User: A phenylalanine on a loop of the target, a bacterial PqqD family protein, marks a site that also spans strands and helices. How does this nanobody meet it?

The target sequence is: MEFKRHVKWRTEKFGAVIFETLKEKLFITNDIGADILKGIGEGKAADEIVRELAEIYNCDKAVIQKDVNEYIASLTQNGIIAGETE

The starting nanobody is: QVQLQESGGGLVQPGGSLRLSCAASGRTSSNHIMSWFRQAPGKEREFVAVAFRDDGDPFYADSVQGRFTVSRDDAKNTVYLQMNSLKPEDTAVYYCAIITPLFPSKDYYYWGQGTQVTVSS

Expert: That residue is the target's Phe14, numbering each chain sequentially rather than by an antibody scheme. The binder's Ile33 in CDR1 and Phe52 in CDR2 rest against it, while Ile99 and Pro101 in CDR3 cover the target's strand residue Ile28. Every structure and outcome here is computed, not measured.

User: The first trial changes the binder's tyrosine 109 to phenylalanine. This CDR3 residue only grazes the target's Leu26. Is predicted binding better, or not?

Expert: Not. It's worse, and the variant has no reliable pose. The replacement removes only a hydroxyl, and so faint a contact doesn't explain the loss.

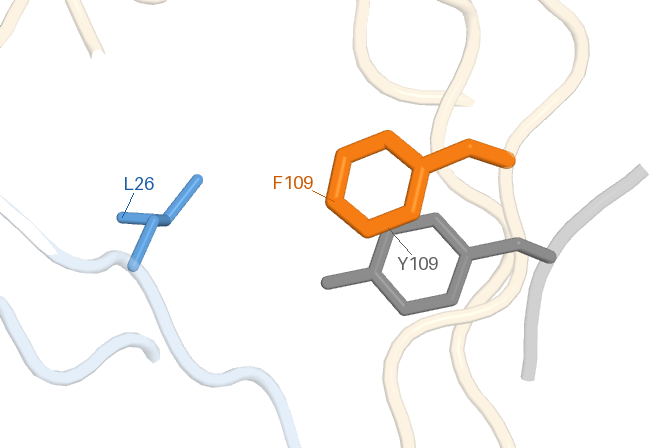
Tyrosine 109 to phenylalanine near the target's Leu26, with the old side chain gray, the new one orange and target residues blue. Only one of the repeated predictions is pictured each time, with dashes for its possible hydrogen bonds; the discussion ignores those that don't recur across predictions.

User: In CDR2, Asp57 hydrogen-bonds through its backbone to the target's Arg10. Is aspartate 57 to asparagine predicted to gain or lose affinity?

Expert: Likely neither; predicted affinity holds. Asn57 keeps the backbone bond, which suggests the negative charge is dispensable. The starting sequence remains the working design.

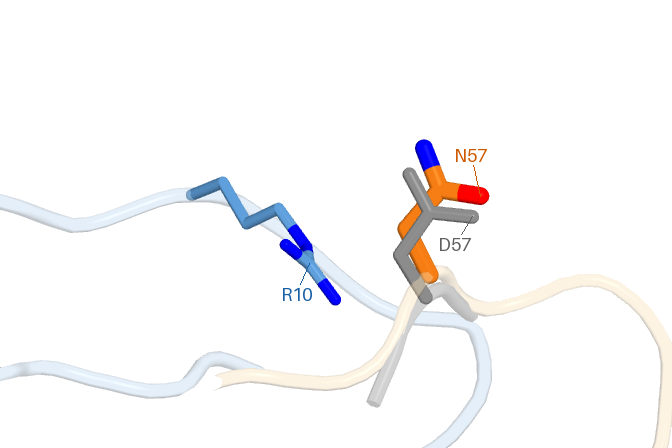
Aspartate 57 to asparagine beside the target's Arg10.

User: Up, down, or flat: predicted binding after aspartate 57 to glutamine, at that same Arg10 contact?

Expert: Flat, as modelled, so Asp57 stays. The bond survives a longer side chain too, as one might expect of a main-chain interaction.

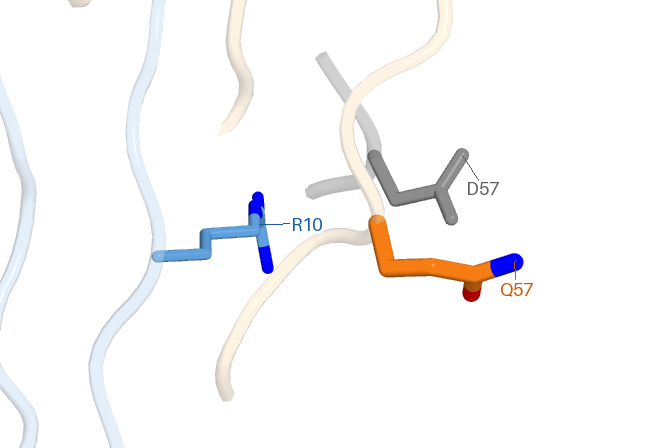
Aspartate 57 to glutamine beside the target's Arg10.

User: The binder's Pro101 lies against the target's Ile28 and Thr29. Is weaker binding predicted for proline 101 to valine?

Expert: No, comparable binding is predicted, and proline stays. Val101 makes no lasting contact, but the pose shifts and the binder's Leu102 reaches Ile28. The binder's Phe59 also replaces its Phe47 on the target's Leu26, so gains may offset losses.

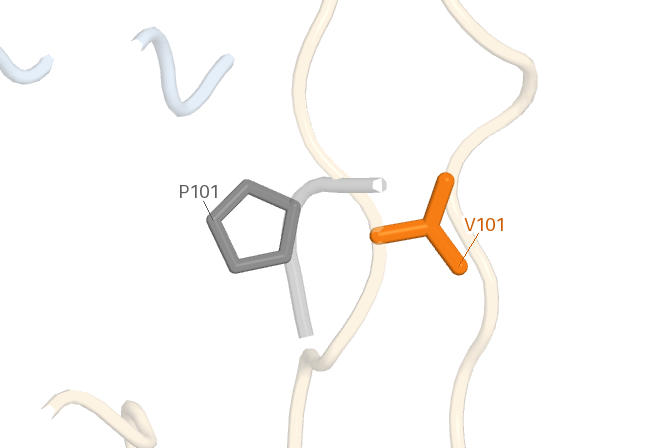
Proline 101 to valine, with the old binder laid onto the new pose and no target residue close enough to draw.

User: The binder's Phe52 touches the target's Phe14 and Val17, and its Tyr109 brushes Leu26. Would phenylalanine 52 to tryptophan with tyrosine 109 to proline be expected to raise or lower binding?

Expert: Lower it, most likely, and no trustworthy pose emerges. Tryptophan may crowd the site, or proline may distort the base of CDR3; this trial can't separate them.

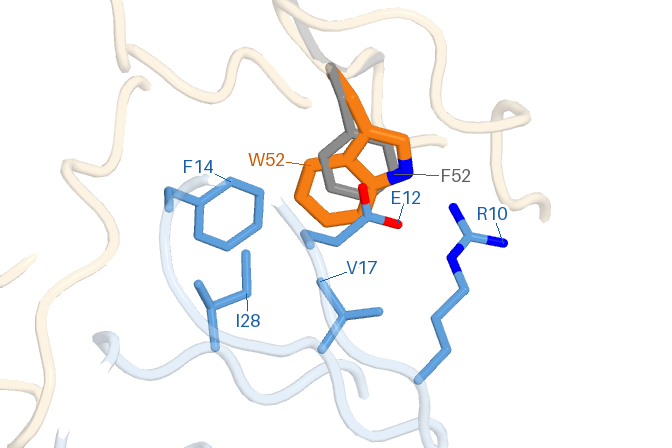
Phenylalanine 52 to tryptophan, laid onto the earlier pose, near the target's Arg10, Phe14 and Val17.

User: Thr100 in CDR3 has no consistent target contact. How would threonine 100 to valine change engagement?

Expert: It greatly strengthens predicted engagement, and this becomes the working design. Val100 makes no steady contact either, but the binder's Phe103 now settles on the target's Asn30, Ile32 and Gly33, while its Asp54 leaves the target's Lys13. Exchanging a hydroxyl for a methyl plausibly changes how CDR3 folds and presents its tip.

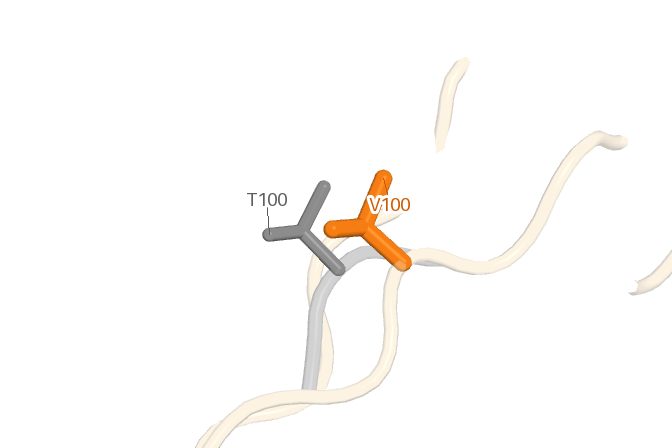
Threonine 100 to valine, with no target residue close enough to draw.

User: Back at the binder's contact with the target's Phe14 and Val17, is predicted binding better after phenylalanine 52 to tyrosine?

Expert: No, it's far worse, with no dependable pose. The added hydroxyl may lack room or a partner against these nonpolar residues. Limited room would fit the tryptophan trial too.

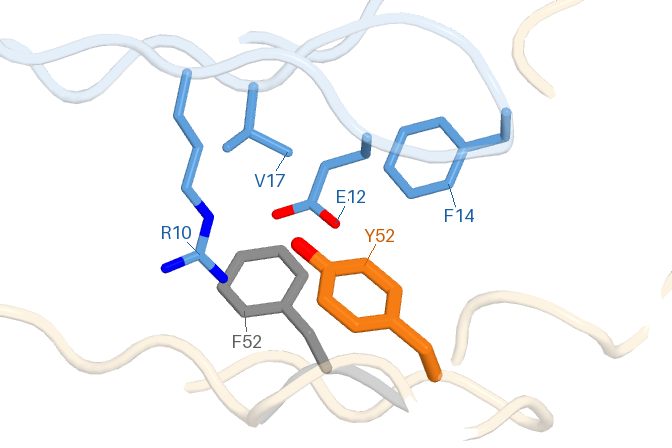
Phenylalanine 52 to tyrosine among the target's Arg10, Glu12, Phe14 and Val17.

User: The binder's Ile99 covers the target's Ile28, while its Leu102 has no regular partner. Is isoleucine 99 to alanine with leucine 102 to tyrosine predicted to gain or lose affinity?

Expert: Likely to lose a great deal, and the pose becomes uncertain. Alanine would offer Ile28 less hydrophobic cover, but the bulky tyrosine could also be responsible.

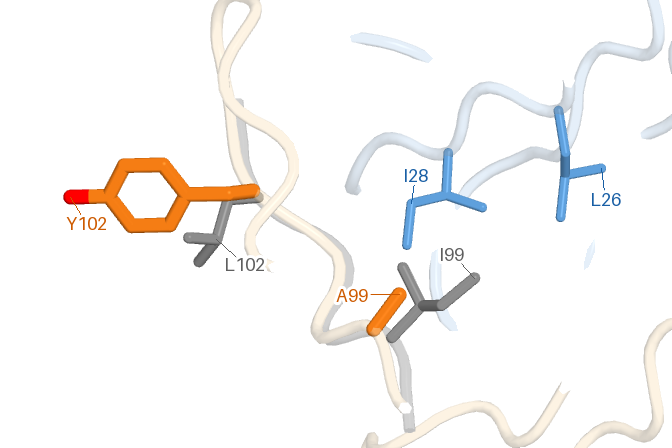
Isoleucine 99 to alanine and leucine 102 to tyrosine, with the target's Leu26 and Ile28.

User: The binder's Phe103 lies on the target's Asn30 and helical Ile32, Gly33, Ile36, Asp67 and Tyr71. The binder's Pro104 meets Glu70 and Tyr71. Up, down, or flat after phenylalanine 103 to arginine with proline 104 to glycine?

Expert: Sharply down in the prediction, with no credible pose. The pair puts a charge at a partly nonpolar patch and loosens the loop, and either could hurt.

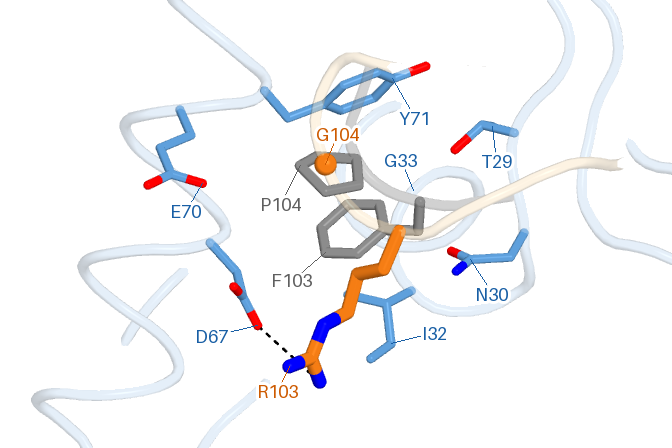
Phenylalanine 103 to arginine and proline 104 to glycine, near the target's Asn30, Ile32, Asp67 and Tyr71.

User: Is weaker binding expected from proline 101 to alanine, where the binder meets the target's Ile28 and Thr29?

Expert: Yes, much weaker binding is predicted, and the pose is unresolved. Alanine may be too small to replace the ring's packing. Valine is larger, though its neutral result comes with a shifted pose and without Val100.

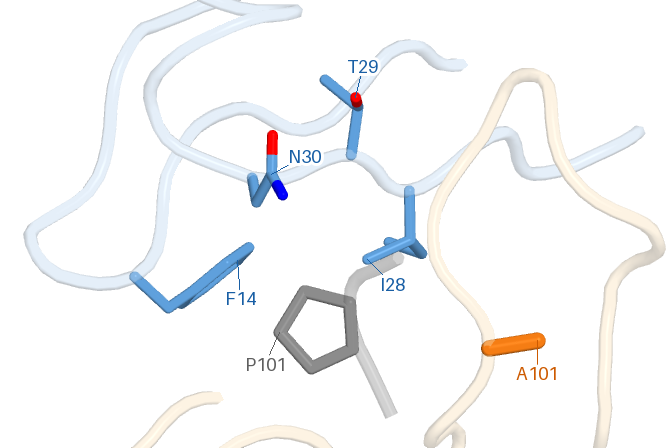
Proline 101 to alanine, laid onto the earlier pose, near the target's Ile28, Thr29 and Asn30.

User: The binder's Phe103 still covers the target's helical patch around Ile32 and Tyr71. Would phenylalanine 103 to serine be expected to raise or lower binding?

Expert: Raise it, most likely, and serine joins the working design. Ser103 only skims the target's Thr29 and Asn30. The binder's Pro104 leaves Glu70, occupies that helical patch and hydrogen-bonds through its backbone to Thr29, while the binder's Pro101 reaches Asn30. Removing the large ring seems to let the loop seat better.

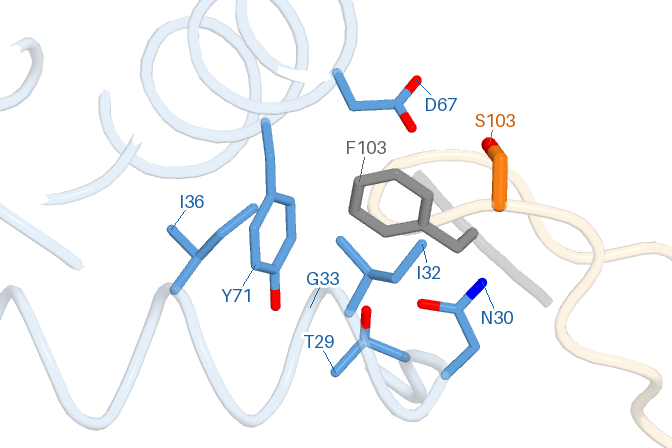
Phenylalanine 103 to serine, with the target's Thr29, Asn30, Ile32 and Tyr71.

User: The binder's Leu102 now brushes the target's Asn30. How would leucine 102 to serine change engagement?

Expert: It leaves predicted engagement about the same, so leucine stays. Ser102 brushes Asn30 too, although the binder's Asp107 loses the target's Ile28. Leucine's bulk apparently adds little here.

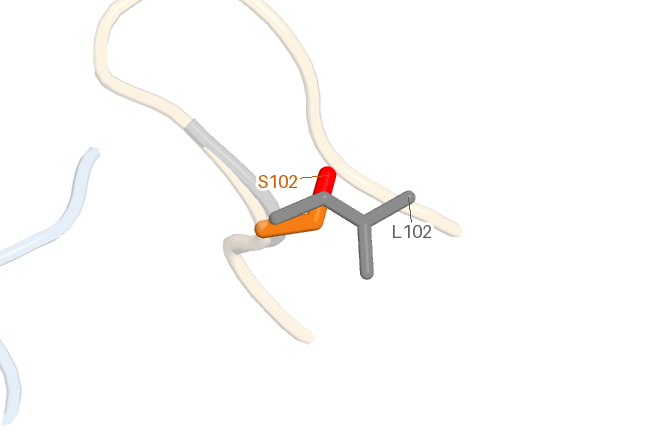
Leucine 102 to serine, with no target residue close enough to draw.

User: In the working design, CDR3's Asp107 leans on the target's Ile28. Is predicted binding better after aspartate 107 to glycine?

Expert: Not better; essentially unchanged, and aspartate stays. That contact disappears, as does the one between the binder's Phe47 and the target's Leu26, so neither looks essential.

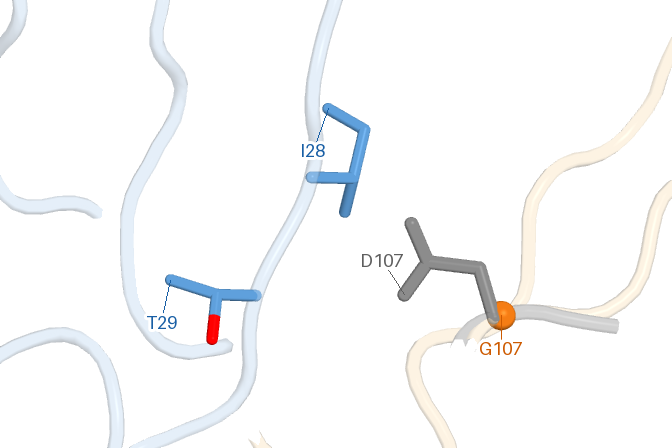
Aspartate 107 to glycine near the target's Ile28 and Thr29.

User: The binder's Pro104 bonds to the target's Thr29 and nestles against Ile32, Gly33, Ile36, Asp67 and Tyr71. Is proline 104 to tyrosine predicted to gain or lose affinity?

Expert: Likely to lose heavily. Tyr104 keeps the Thr29 bond, still touches Asp67 and Tyr71, and adds a hydrogen bond to the target's Glu70, but abandons Ile32, Gly33 and Ile36. The new bond apparently can't repay the loss of proline's compact fit.

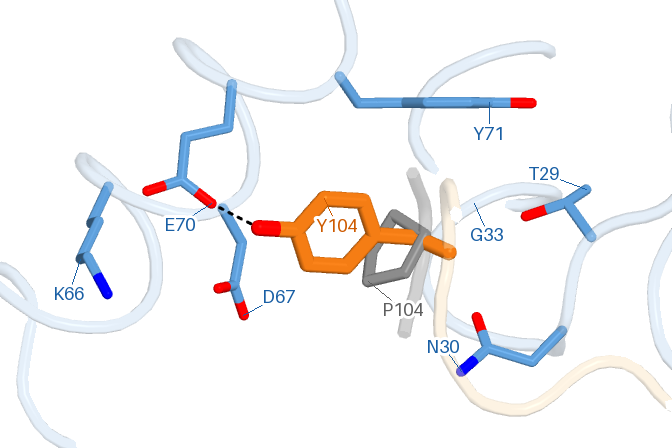
Proline 104 to tyrosine, with the target's Thr29, Gly33, Glu70 and Tyr71.

User: The binder's Ile33 touches the target's Phe14 and Ile28, and its Asp57 bonds to Arg10. Up, down, or flat after isoleucine 33 to valine with aspartate 57 to glutamate?

Expert: Up, as modelled, and both enter the working design. Each keeps its contacts. The binder's His32 gains the target's Phe14, its Phe52 gains Arg10, and its Asp54 forms a salt bridge with Lys13, while its Phe47 and Asp107 lose some packing. CDR1 and CDR2 may fit more snugly, but neither replacement can be credited alone.

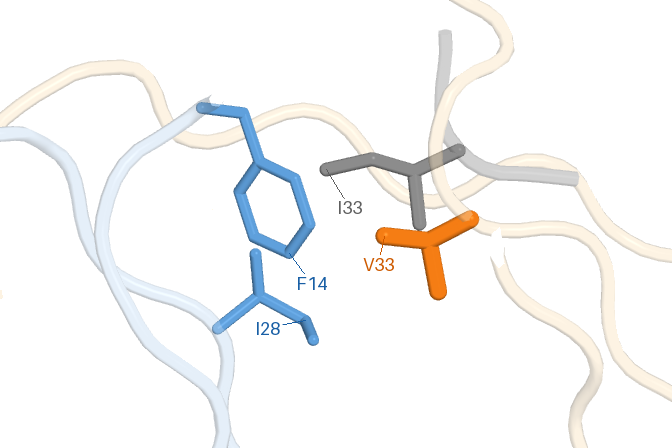
Isoleucine 33 to valine against the target's Phe14 and Ile28.

User: The binder's Pro101 spans the target's Ile28 to Asn30, and its Ser105 touches Tyr71. Is weaker binding predicted for proline 101 to asparagine with serine 105 to lysine?

Expert: Yes, far weaker binding is expected. Asn101 still touches Ile28 and bonds to its backbone, but Lys105 finds no steady partner. The binder's Val33 loses Ile28, and its Pro104 loses the Thr29 bond and Ile32. The loop seems to be unseated, by either replacement or both.

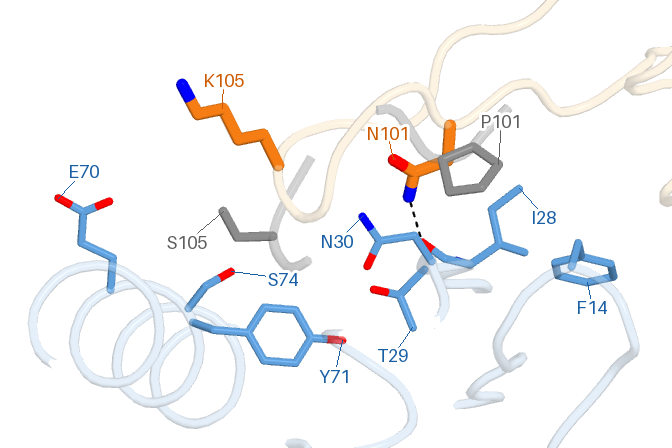
Proline 101 to asparagine and serine 105 to lysine, near the target's Ile28, Thr29 and Tyr71.

User: The binder's Ser103 skims the target's Thr29 and Asn30, and its Ser105 meets Tyr71. Would serine 103 to threonine with serine 105 to arginine be expected to raise or lower binding?

Expert: Lower it, most likely. Thr103 makes the same light contacts, and Arg105 adds packing on the target's Glu70 without a salt bridge. Extra bulk at either position may hinder the loop.

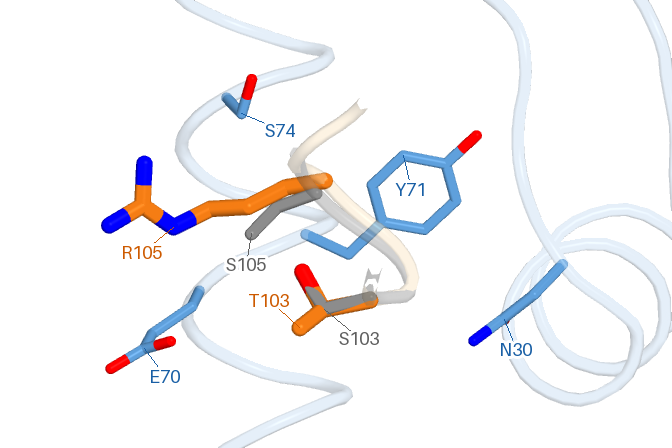
Serine 103 to threonine and serine 105 to arginine, near the target's Asn30, Glu70 and Tyr71.

User: How would serine 103 to arginine alone change engagement, given that light touch on the target's Thr29 and Asn30?

Expert: It weakens predicted engagement. Arg103 only grazes the same residues, so its length and charge seem to earn nothing.

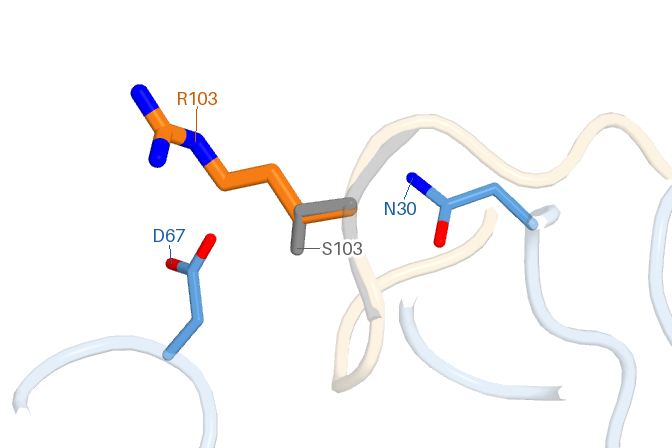
Serine 103 to arginine near the target's Asn30 and Asp67.

User: At that same contact, is predicted binding better after serine 103 to leucine?

Expert: No, it's worse. Leu103 also just brushes the target's Thr29 and Asn30. The contacts don't explain the drop, but a preference for small size fits every variant at this position.

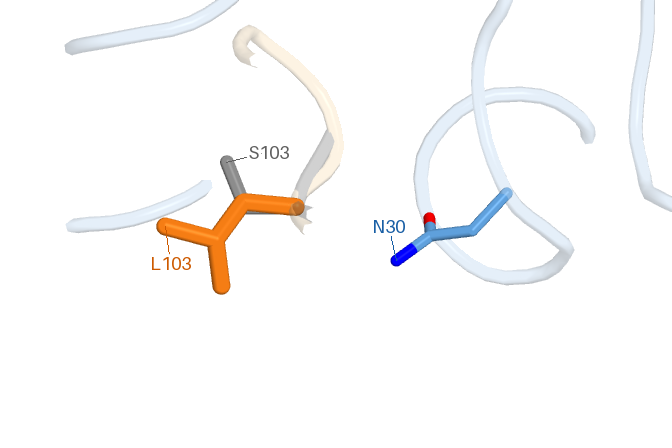
Serine 103 to leucine near the target's Asn30.

User: Which design comes out best, and what does this target want?

Expert: The best carries isoleucine 33 to valine, aspartate 57 to glutamate, threonine 100 to valine and phenylalanine 103 to serine. It has a confidently modelled interface and is predicted to bind far better than the start.

Its sequence is: QVQLQESGGGLVQPGGSLRLSCAASGRTSSNHVMSWFRQAPGKEREFVAVAFRDDGEPFYADSVQGRFTVSRDDAKNTVYLQMNSLKPEDTAVYYCAIIVPLSPSKDYYYWGQGTQVTVSS

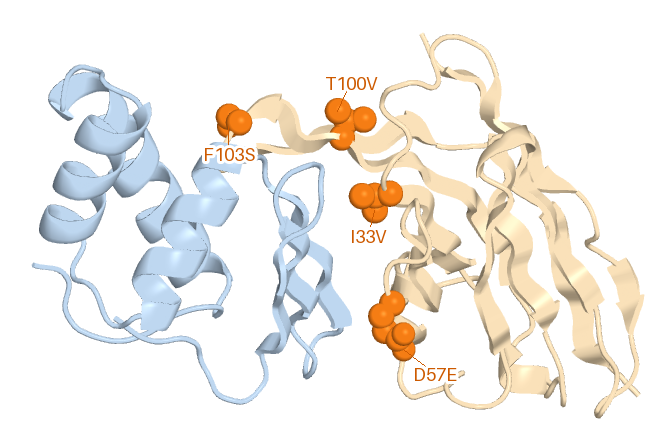
The final complex, with the target pale blue, the binder pale orange and side chains that differ from the start as orange spheres.

The predictions favor nonpolar cover for the target's Phe14, Val17 and Ile28, supplied by the binder's Val33, Phe52, Ile99 and Pro101. Around the target's Arg10 and Lys13, they favor a backbone bond from position 57, which tolerates several side chains, and a salt bridge from the binder's Asp54.

In CDR3, they favor valine at 100, a small serine at 103, and compact Pro104 bonding to the target's Thr29 and fitting against its helices. Positions 102 and 107 accept smaller residues. The predictions disfavor tyrosine at 52 or 104, alanine at 101, phenylalanine at 109 and bulk at 103. Long basic side chains at 105 also look unpromising, though they appear only in paired replacements.